Editing a minibinder against an archaeal RNA methyltransferase

The target was an archaeal putative ribosomal RNA large subunit methyltransferase H, possibly just one domain of it.

Target sequence: MAIVTCCSIYVMGRVVVHLHGRAKDASFRASISDYANRLSTSGVTLVEHRNQTEPDVYLKEIADKNPDHNVILLEENGEQLDSLQYAEKLKQWSLDRCDTHLVVGPPGGFGPSSDPHTSISLGMITLPHELAAVVLLEQLYRAWTINKGLPYHRR

Starting binder: NEERIREEMREVLREMEGVPPEDIPKKYRVLFYSLRELLRDILAGDLNMPIKMMEQLVEASREVMEEIRKQ

This is the structural model for those sequences.
């Protein structure tokens, strides 16, 4: 099905979160799905890549399949945003004609493949890649609640 | 064991909840609040994580608390 970009003509840009590898632990997958469900009305989707692919190939495949879309890497040294800036970015990405792809790095990071991509940081400490994914989703959910003027909590 | 890690989560969450917002350095503020909310969700039963990730969450939260204490 190659209709995502065409559907974006009628619907504002989506935010796609990419994870390297699908977690083997069932409770972790459930946690990721729970956050994805919380974000389902915001236009944020999650793609779990099943691959033993080298970091360069992982990123290259995402970029090559989405040549006119925004590809933004999560890196420790990327642009650091506060909560209001995340909310503003999420609003901007949702209004864009193109989708935005937020790419969580594989274990060990992206290496030199990160050039020339824009990057953002989750914070000034190093997070294991699976935890970084959950932190990103929480930050996006927080951003969404700020944009909607909603209380943070969900059941 | 899971109960021990949950006690560690309760301990670090208690420390984080005691931090006034003005004492949180700008560069750690977003991460601080994200980690705090994850701890709250897991302890409330609203989010599940493997024990290894719970340990990583405690370690990250403690690291942020150490950075806050340095100011």
């Amino acid at each position: 099905m190659a209709i995502v970009t065409c559907c974006s003509i009628y619907v504002m840009g989506r935010v796609v979160v990419h994870l390297h590898g699908r977690a083997k632990d069932a409770s972790f997958r459930a946690s990721i799905s729970d956050y994805a469900n919380r974000l389902s009305t915001s236009g944020v989707t999650l793609v779990e890549h099943r691959n033993q692919t080298e970091p360069d190939v992982y990123l290259k495949e995402i970029a090559d399949k989405n040549p006119d879309h925004n590809v933004i890497l999560l890196e420790e040294n990327g642009e650091q945003l506060d909560s209001l800036q995340y909310a503003e970015k999420l609003k901007q990405w949702s209004l864009d004609r193109c989708d935005t792809h937020l790419v969580v790095g594989p274990p060990g990071g992206f290496g030199p493949s990160s050039d020339p991509h824009t990057s953002i940081s989750l914070g000034m400490i190093t997070l294991p890649h699976e935890l970084a994914a959950v932190v990103l989703l929480e930050q996006l959910y927080r951003a969404w609640t700020i944009n909607k003027g909603l209380p943070y909590h969900r059941r | 064991n899971e109960e021990r890690i949950r006690e560690e989560m309760r301990e670090v969450l208690r420390e984080m909840e005691g931090v006034p917002p003005e004492d949180i350095p700008k560069k750690y503020r977003v991460l601080f609040y994200s980690l705090r909310e994850l701890l709250r969700d897991i302890l409330a039963g609203d989010l599940n994580m493997p024990i290894k990730m719970m340990e990583q969450l405690v370690e990250a939260s403690r690291e942020v608390m150490e950075e806050i204490r340095k100011q």

All structures and outcomes described here are model predictions, and none was checked by experiment.

The first variant was L38F+Q56W. Leu38, in the binder's second helix, lay against the target's Tyr35, Val134, Val135 and Glu138, while Gln56, in its third helix, rested on the target's Pro128. Predicted affinity was much lower, and the starting design remained the parent sequence. The variant could not be placed reliably, so its contacts are unknown. Two large rings may have crowded the interface, but neither edit can be blamed individually.

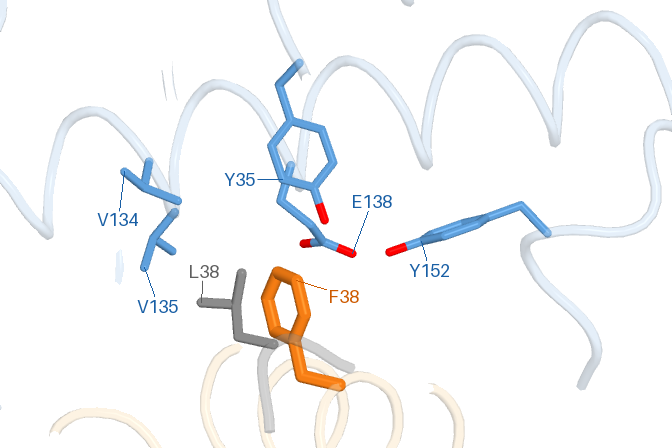
L38F is shown with the old side chain in gray, the new one in orange, and target residues, including Tyr35, Val134, Val135 and Glu138, in blue. The close-ups each come from a single predicted structure, whose polar contacts are dashed; only those that persist from model to model count as bonds in the text.

L38Y+E63I changed the same leucine along with the binder's Glu63, a third-helix residue lying against the target's Ile125. Predicted affinity was about the same, and the edits were not kept. The binder shifted: Tyr38 touched the target's Val135 and Glu138 and hydrogen-bonded to Glu138 and Gln139, while Ile63 stayed on Ile125. Binder Lys52 gained a salt bridge to target Asp25, but binder Tyr33 lost its backbone hydrogen bond to target Arg142. A ring could evidently fit at position 38, with gains and losses that perhaps cancelled.

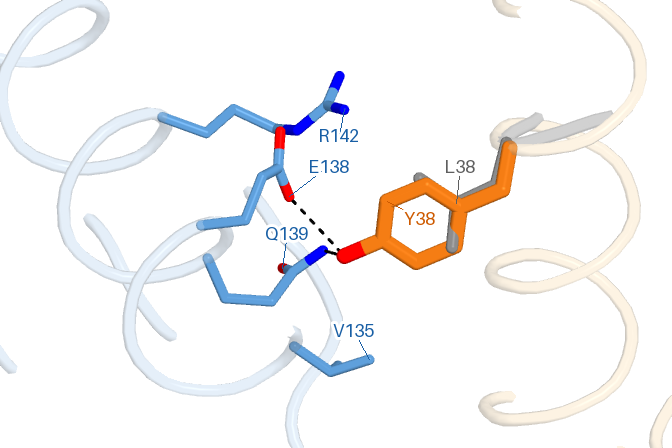
L38Y is shown near target Val135, Glu138, Gln139 and Arg142, with the old binder laid onto the new pose.

In S34G+M49Q, the binder gave up Ser34, which hydrogen-bonded from the second helix to the target's Glu138 and Gln139, and Met49, a loop residue touching the target's Val134. This was a far poorer predicted binder. Gly34 scarcely reached the serine's partners, and Gln49 hydrogen-bonded to the target's Ser31, while the binder's Asn48 lost its backbone bond there. Glycine has no hydroxyl and tends to weaken helices, and glutamine is more polar than methionine, so either edit could have contributed.

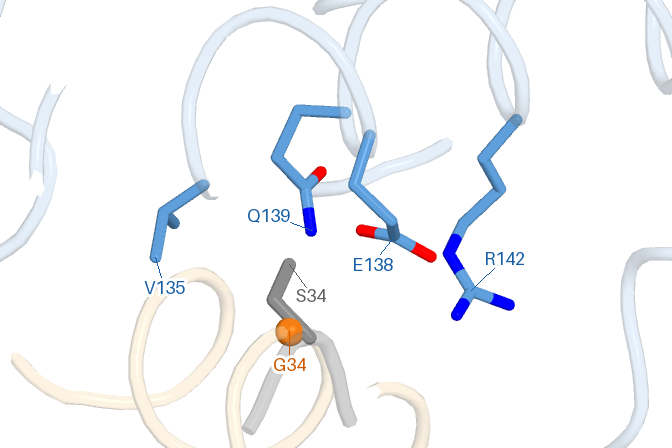
S34G is shown beside target Val135, Glu138, Gln139 and Arg142.

L38Y+L57A paired the tyrosine at position 38, in the target's Val134 and Val135 patch, with an edit to the binder's Leu57, which only grazed target Leu131 from the third helix. The variant was predicted to bind much more weakly. No dependable binding arrangement emerged. Because L38Y had been tolerated alongside E63I, suspicion fell on the shortened side chain at 57, although this comparison did not isolate it.

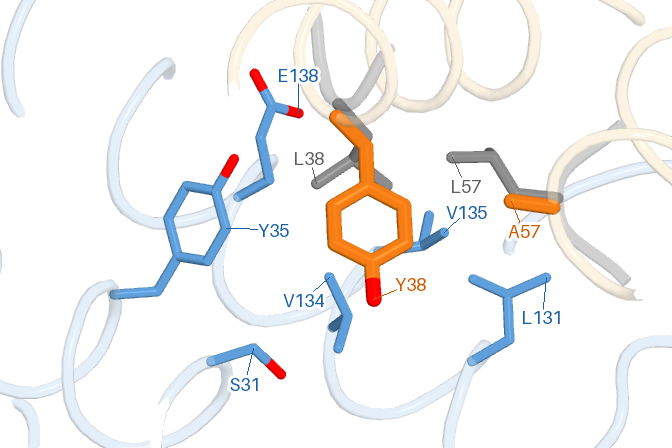
L38Y+L57A is shown with target Ser31, Tyr35, Leu131, Val134, Val135 and Glu138.

Next came K27Y+S34M. The binder's loop residue Lys27 touched target Met124 and made a backbone hydrogen bond to target Gln80, and Ser34 bonded to target Glu138 and Gln139. Predicted affinity fell sharply. Tyr27 made only glancing contacts, and Met34 lay against the target's Val135, Glu138 and Gln139 without hydrogen bonds. Both replacements of Ser34 had removed a hydroxyl facing polar partners, a plausible cost, though each came with a second edit.

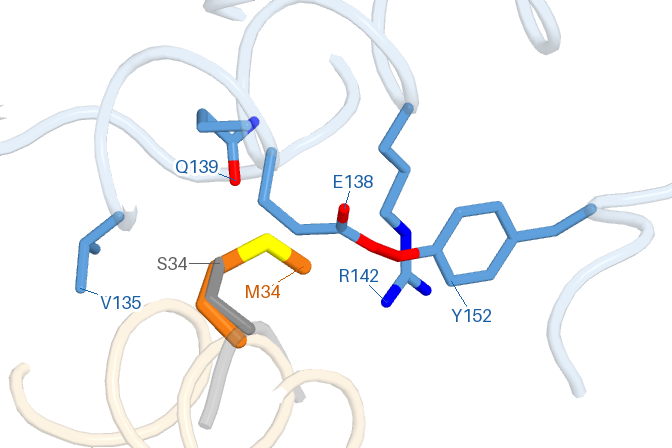
S34M is shown with target Val135, Glu138, Gln139, Arg142 and Tyr152.

L38M changed only the binder leucine that touched target Tyr35, Val134, Val135 and Glu138. It was a poorer predicted binder. Met38 kept the valines but lost Tyr35 and Glu138. Being hydrophobic was apparently not enough: flexible, unbranched methionine seemed to cover this surface less well than leucine, and it lacked the hydroxyl with which tyrosine had made new bonds.

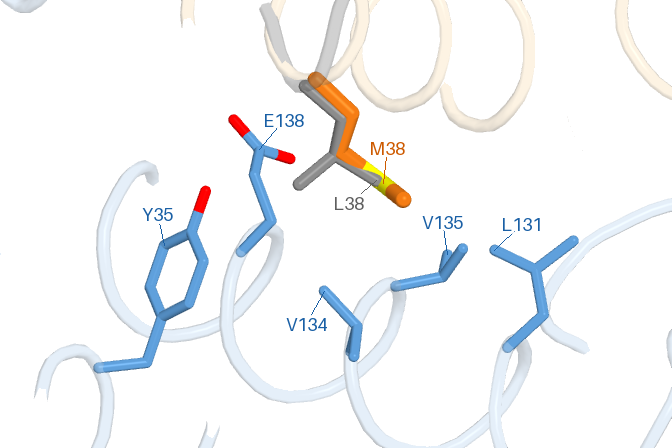
L38M is shown among target Tyr35, Leu131, Val134, Val135 and Glu138.

L31M+P50L altered two separate parts of the binder. Leu31, in the second helix, sat against target Gly123 and Ile125, and the loop residue Pro50 against target Asp25 and Phe28. Binding was predicted to be much weaker. Met31 moved to the target's Leu122 and Leu127, and Leu50 to its Ser27, while binder Asn48 and Met49 lost their holds on target Ser31 and Val134. Proline restricts the backbone, so its removal may have unsettled the loop, but L31M could also have mattered.

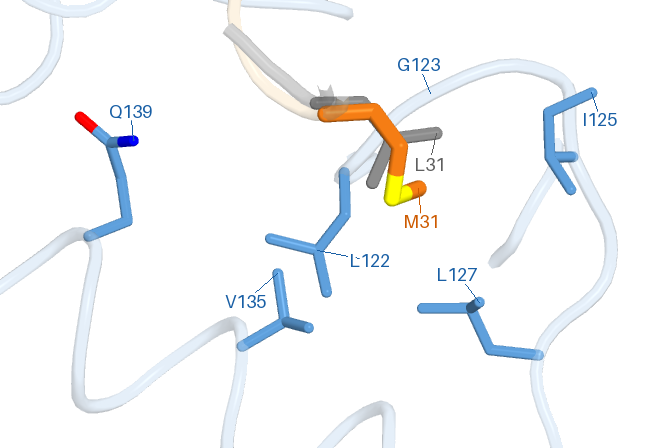
L31M is shown near target Leu122, Gly123, Ile125 and Leu127.

L38K+Q56I returned to the binder's Leu38, beside target Val134 and Val135, and Gln56, on target Pro128. Predicted affinity was far lower. The model found no convincing placement. Burying a lysine charge against valines would be costly, even with the target's Glu138 nearby, though the share owed to Q56I is unknown.

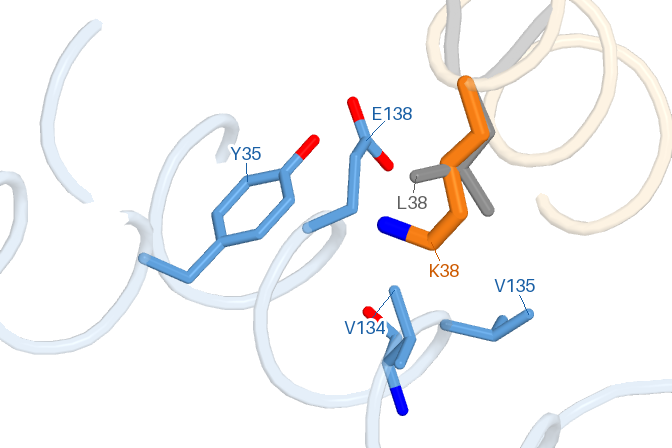
L38K is shown with target Tyr35, Val134, Val135 and Glu138, with the variant laid onto the earlier design's pose.

M49Y replaced the binder's loop methionine, which touched target Val134. The result was a much poorer predicted binder. Tyr49 lay against target Ser31 instead, and losses spread along the binder: Lys27 and Tyr33 lost their backbone bonds to target Gln80 and Arg142, and Leu38 left target Val135. Like glutamine before it, tyrosine failed to keep the Val134 contact, suggesting that a flexible, nonpolar side chain helped seat this loop.

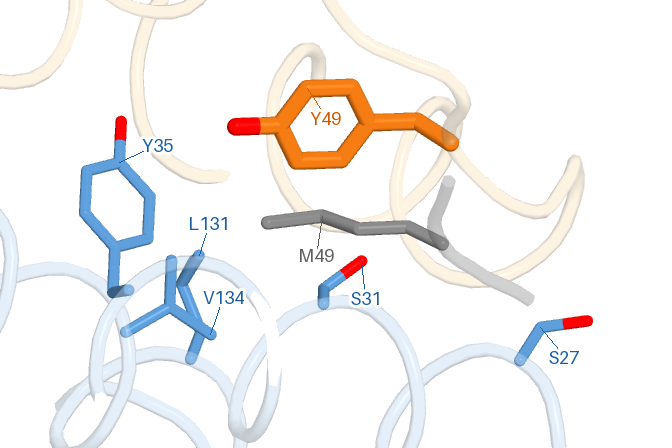
M49Y is shown with target Ser27, Ser31, Tyr35, Leu131 and Val134.

Both edits in L57K+E63F lay in the binder's third helix, where Leu57 brushed target Leu131 and Glu63 touched target Ile125. The pair was predicted to bind far more weakly. Its position on the target was too uncertain to interpret. A charge beside Leu131 was a possible cause, but so was the added ring at 63.

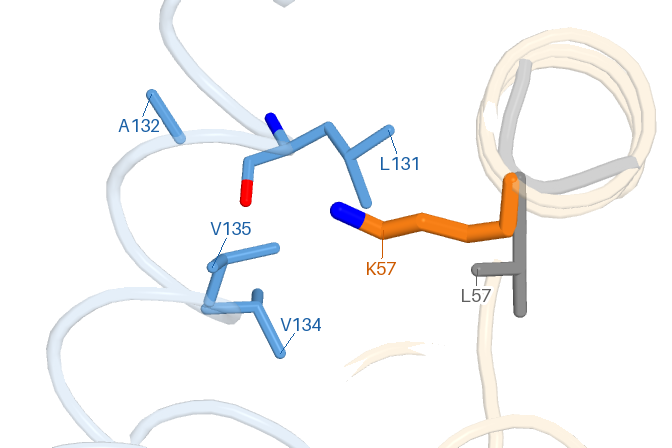
L57K is shown near target Leu131, Ala132, Val134 and Val135, with the variant laid onto the earlier design's pose.

L57R changed that binder leucine alone, removing its light contact with target Leu131. Predicted affinity dropped steeply, and again no reliable complex was obtained. So faint a contact hardly explains so large an effect. Leu57 may have supported the binder's own helical core, or occupied a greasy space that could not accept a charge.

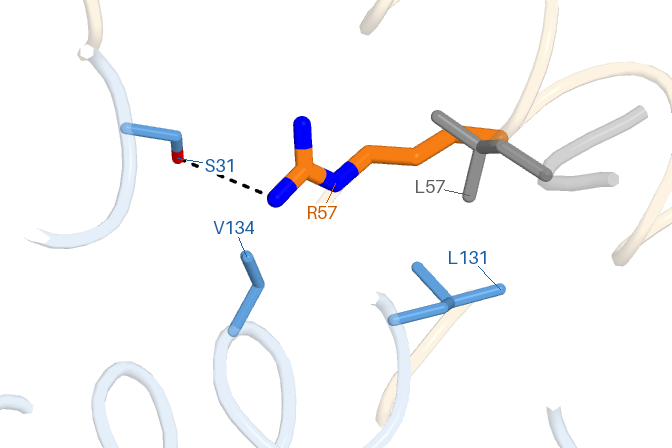
L57R is shown with target Ser31, Leu131 and Val134.

R29S shortened the binder's Arg29, a second-helix residue with no consistent target contact. The variant was predicted to bind more tightly and became the parent sequence. Ser29 only just reached target Asp82, while binder Lys27 and Leu38 lost contact with target Met124 and Val135, respectively. These contacts do not explain the gain, though removing a long side chain at the interface edge may have eased the fit.

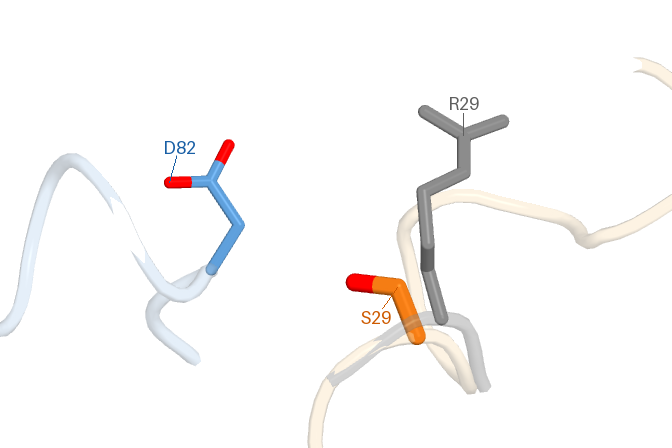
R29S is shown beside target Asp82.

On this new parent sequence, E63K reversed the charge of the binder residue resting on target Ile125. Predicted affinity was essentially unchanged, and the edit was set aside. Lys63 still touched Ile125, and binder Leu38 regained target Val135. The contact probably relied on the carbon portion of the side chain, which glutamate, lysine and isoleucine all provide.

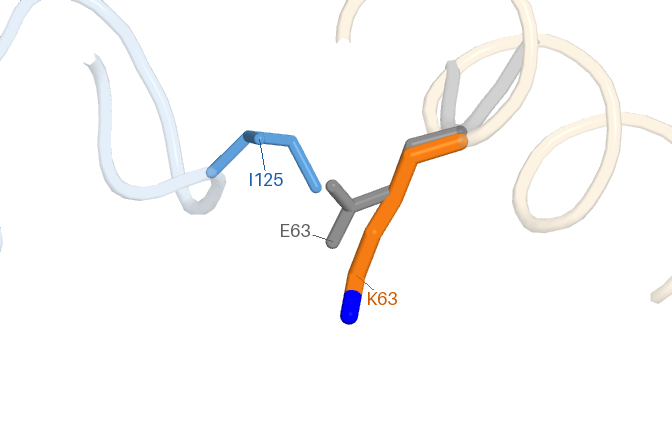
E63K is shown beside target Ile125.

E37Y replaced the binder's second-helix Glu37, which in the parent sequence touched target Tyr152 and formed a salt bridge with target Arg154. It was neither a better nor a poorer predicted binder, and was not carried forward. Tyr37 kept the Tyr152 contact without the salt bridge. Either that ion pair contributed little, as is common near solvent, or the ring made up for it.

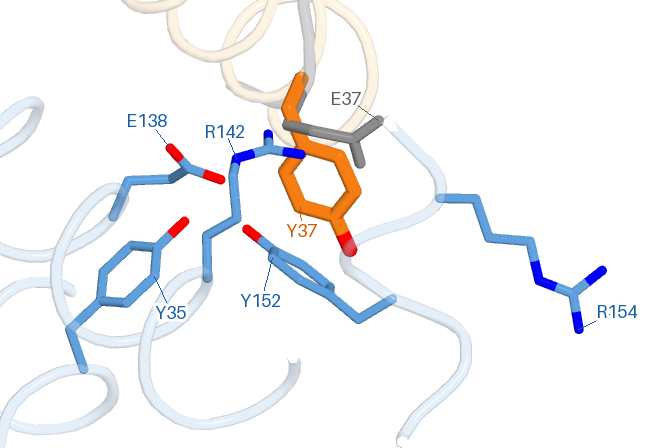
E37Y is shown with target Tyr35, Glu138, Arg142, Tyr152 and Arg154.

L57K was then tried without a partner edit, at the binder position that skimmed target Leu131. Predicted binding was far weaker. No trustworthy placement was found, showing that lysine could do this damage without E63F. Every variant lacking Leu57 had fared similarly, whether the replacement was small or charged, which pointed to a need for hydrophobic bulk there.

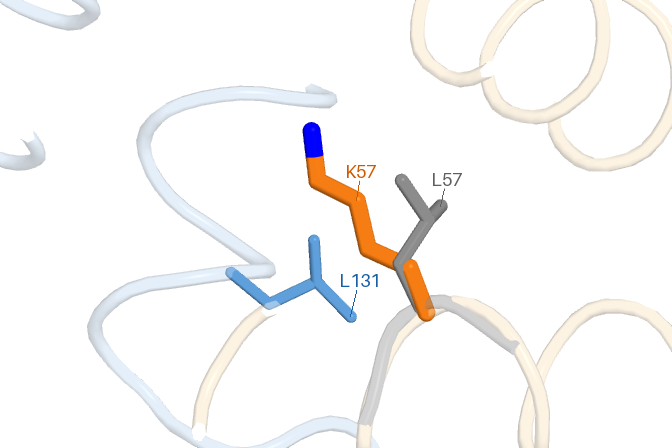
L57K is shown beside target Leu131.

L35F+V64A edited two lightly engaged binder residues: Leu35, in the second helix, just reached target Val135, and Val64, in the third, just reached target Ile125. Predicted affinity was higher, and both edits entered the parent sequence. Phe35 settled against the target's Leu127 and Val135, while Ala64 remained marginal at Ile125. The ring plausibly filled spare hydrophobic space, but without separate variants the gain belongs to the pair.

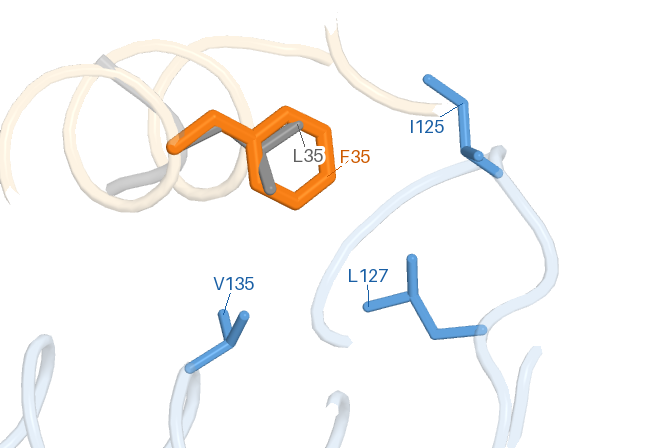
L35F is shown with target Ile125, Leu127 and Val135.

M53L+E63K changed the binder's third-helix Met53, which touched target Phe28, Glu130 and Leu131, together with Glu63 on target Ile125. The variant was predicted to bind about as tightly, so the parent sequence stood. Leu53 kept Phe28 and exchanged the other partners for Pro128, Lys63 only grazed Ile125, and binder Leu47 lost target Ser31. This patch seemed able to accept either aliphatic side chain.

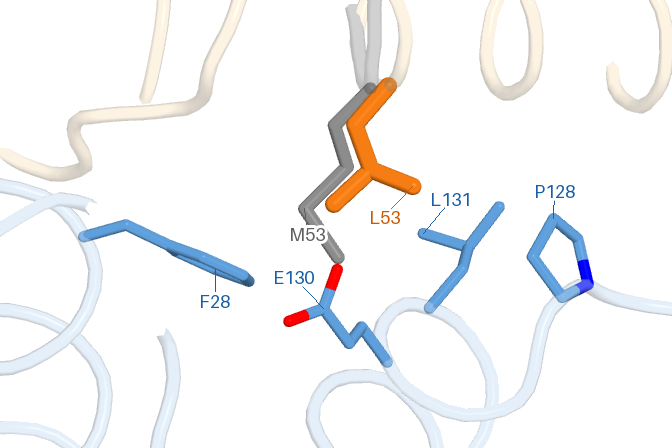
M53L is shown among target Phe28, Pro128, Glu130 and Leu131.

P50I replaced the binder's loop proline, which lay against target Asp25 and Phe28. This was a much poorer predicted binder and was dropped. Ile50 had no lasting target contact. Despite some new contacts elsewhere, binder Leu47 and Asn48 came away from target Ser31 and Ser27, and Phe35 from target Leu127. As suspected with P50L, proline probably supplied a loop shape that an open-chain hydrophobic residue could not.

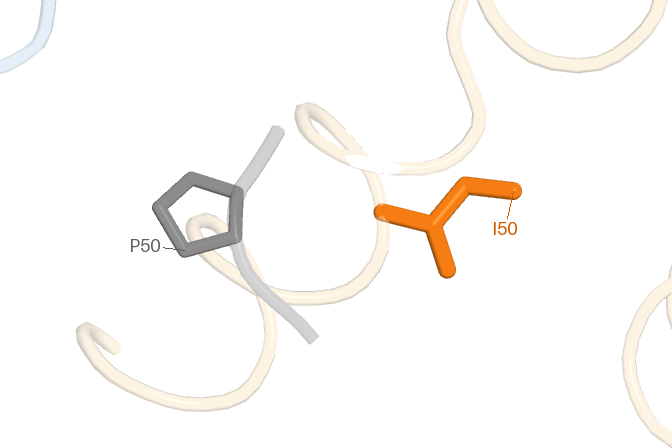
P50I is shown with the old binder laid onto the new pose and no target residue close enough to be drawn.

The best design overall carried R29S+L35F+V64A. It was a far better predicted binder than the starting design, and its interface was modelled with confidence.

Final binder: NEERIREEMREVLREMEGVPPEDIPKKYSVLFYSFRELLRDILAGDLNMPIKMMEQLVEASREAMEEIRKQ

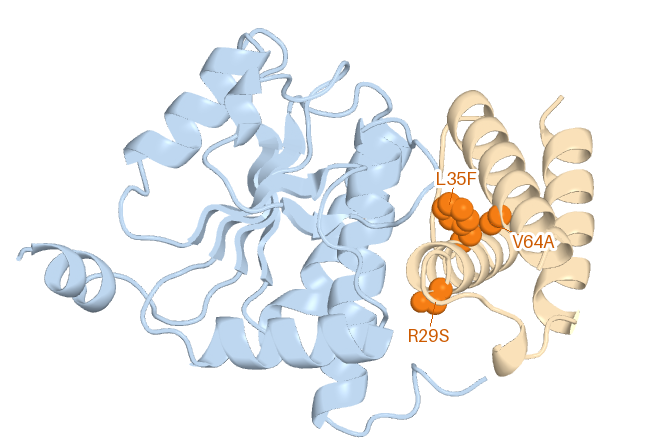
The whole final complex is shown with the target in pale blue, the binder in pale orange and the side chains that differ from the start as orange spheres.

The predictions favored hydrophobic cover of the target's Ile125, Leu127, Leu131, Val134 and Val135, supplied by the binder's Leu31, Phe35, Leu38 and Leu57. Phenylalanine at 35 was favored together with alanine at 64. Leucine at 38 did better than methionine, and tyrosine matched it only in one pairing with a shifted pose. Beside this patch, the target's Glu138 appeared to suit a small hydrogen-bonding partner, the binder's Ser34. Around the target's Asp25, Phe28 and Ser31, the predictions favored an intact binder loop with Asn48 for hydrogen bonds, flexible Met49 and rigid Pro50, followed by methionine or leucine at 53.

At the binder's edges, serine was preferred to arginine at 29, while 37 and 63 tolerated quite different side chains. The clearest edits to avoid were a charge at 57, tyrosine at 49 and loss of the proline at 50. Paired edits also cautioned against lysine at 38, alanine at 57 and removal of the hydroxyl at 34.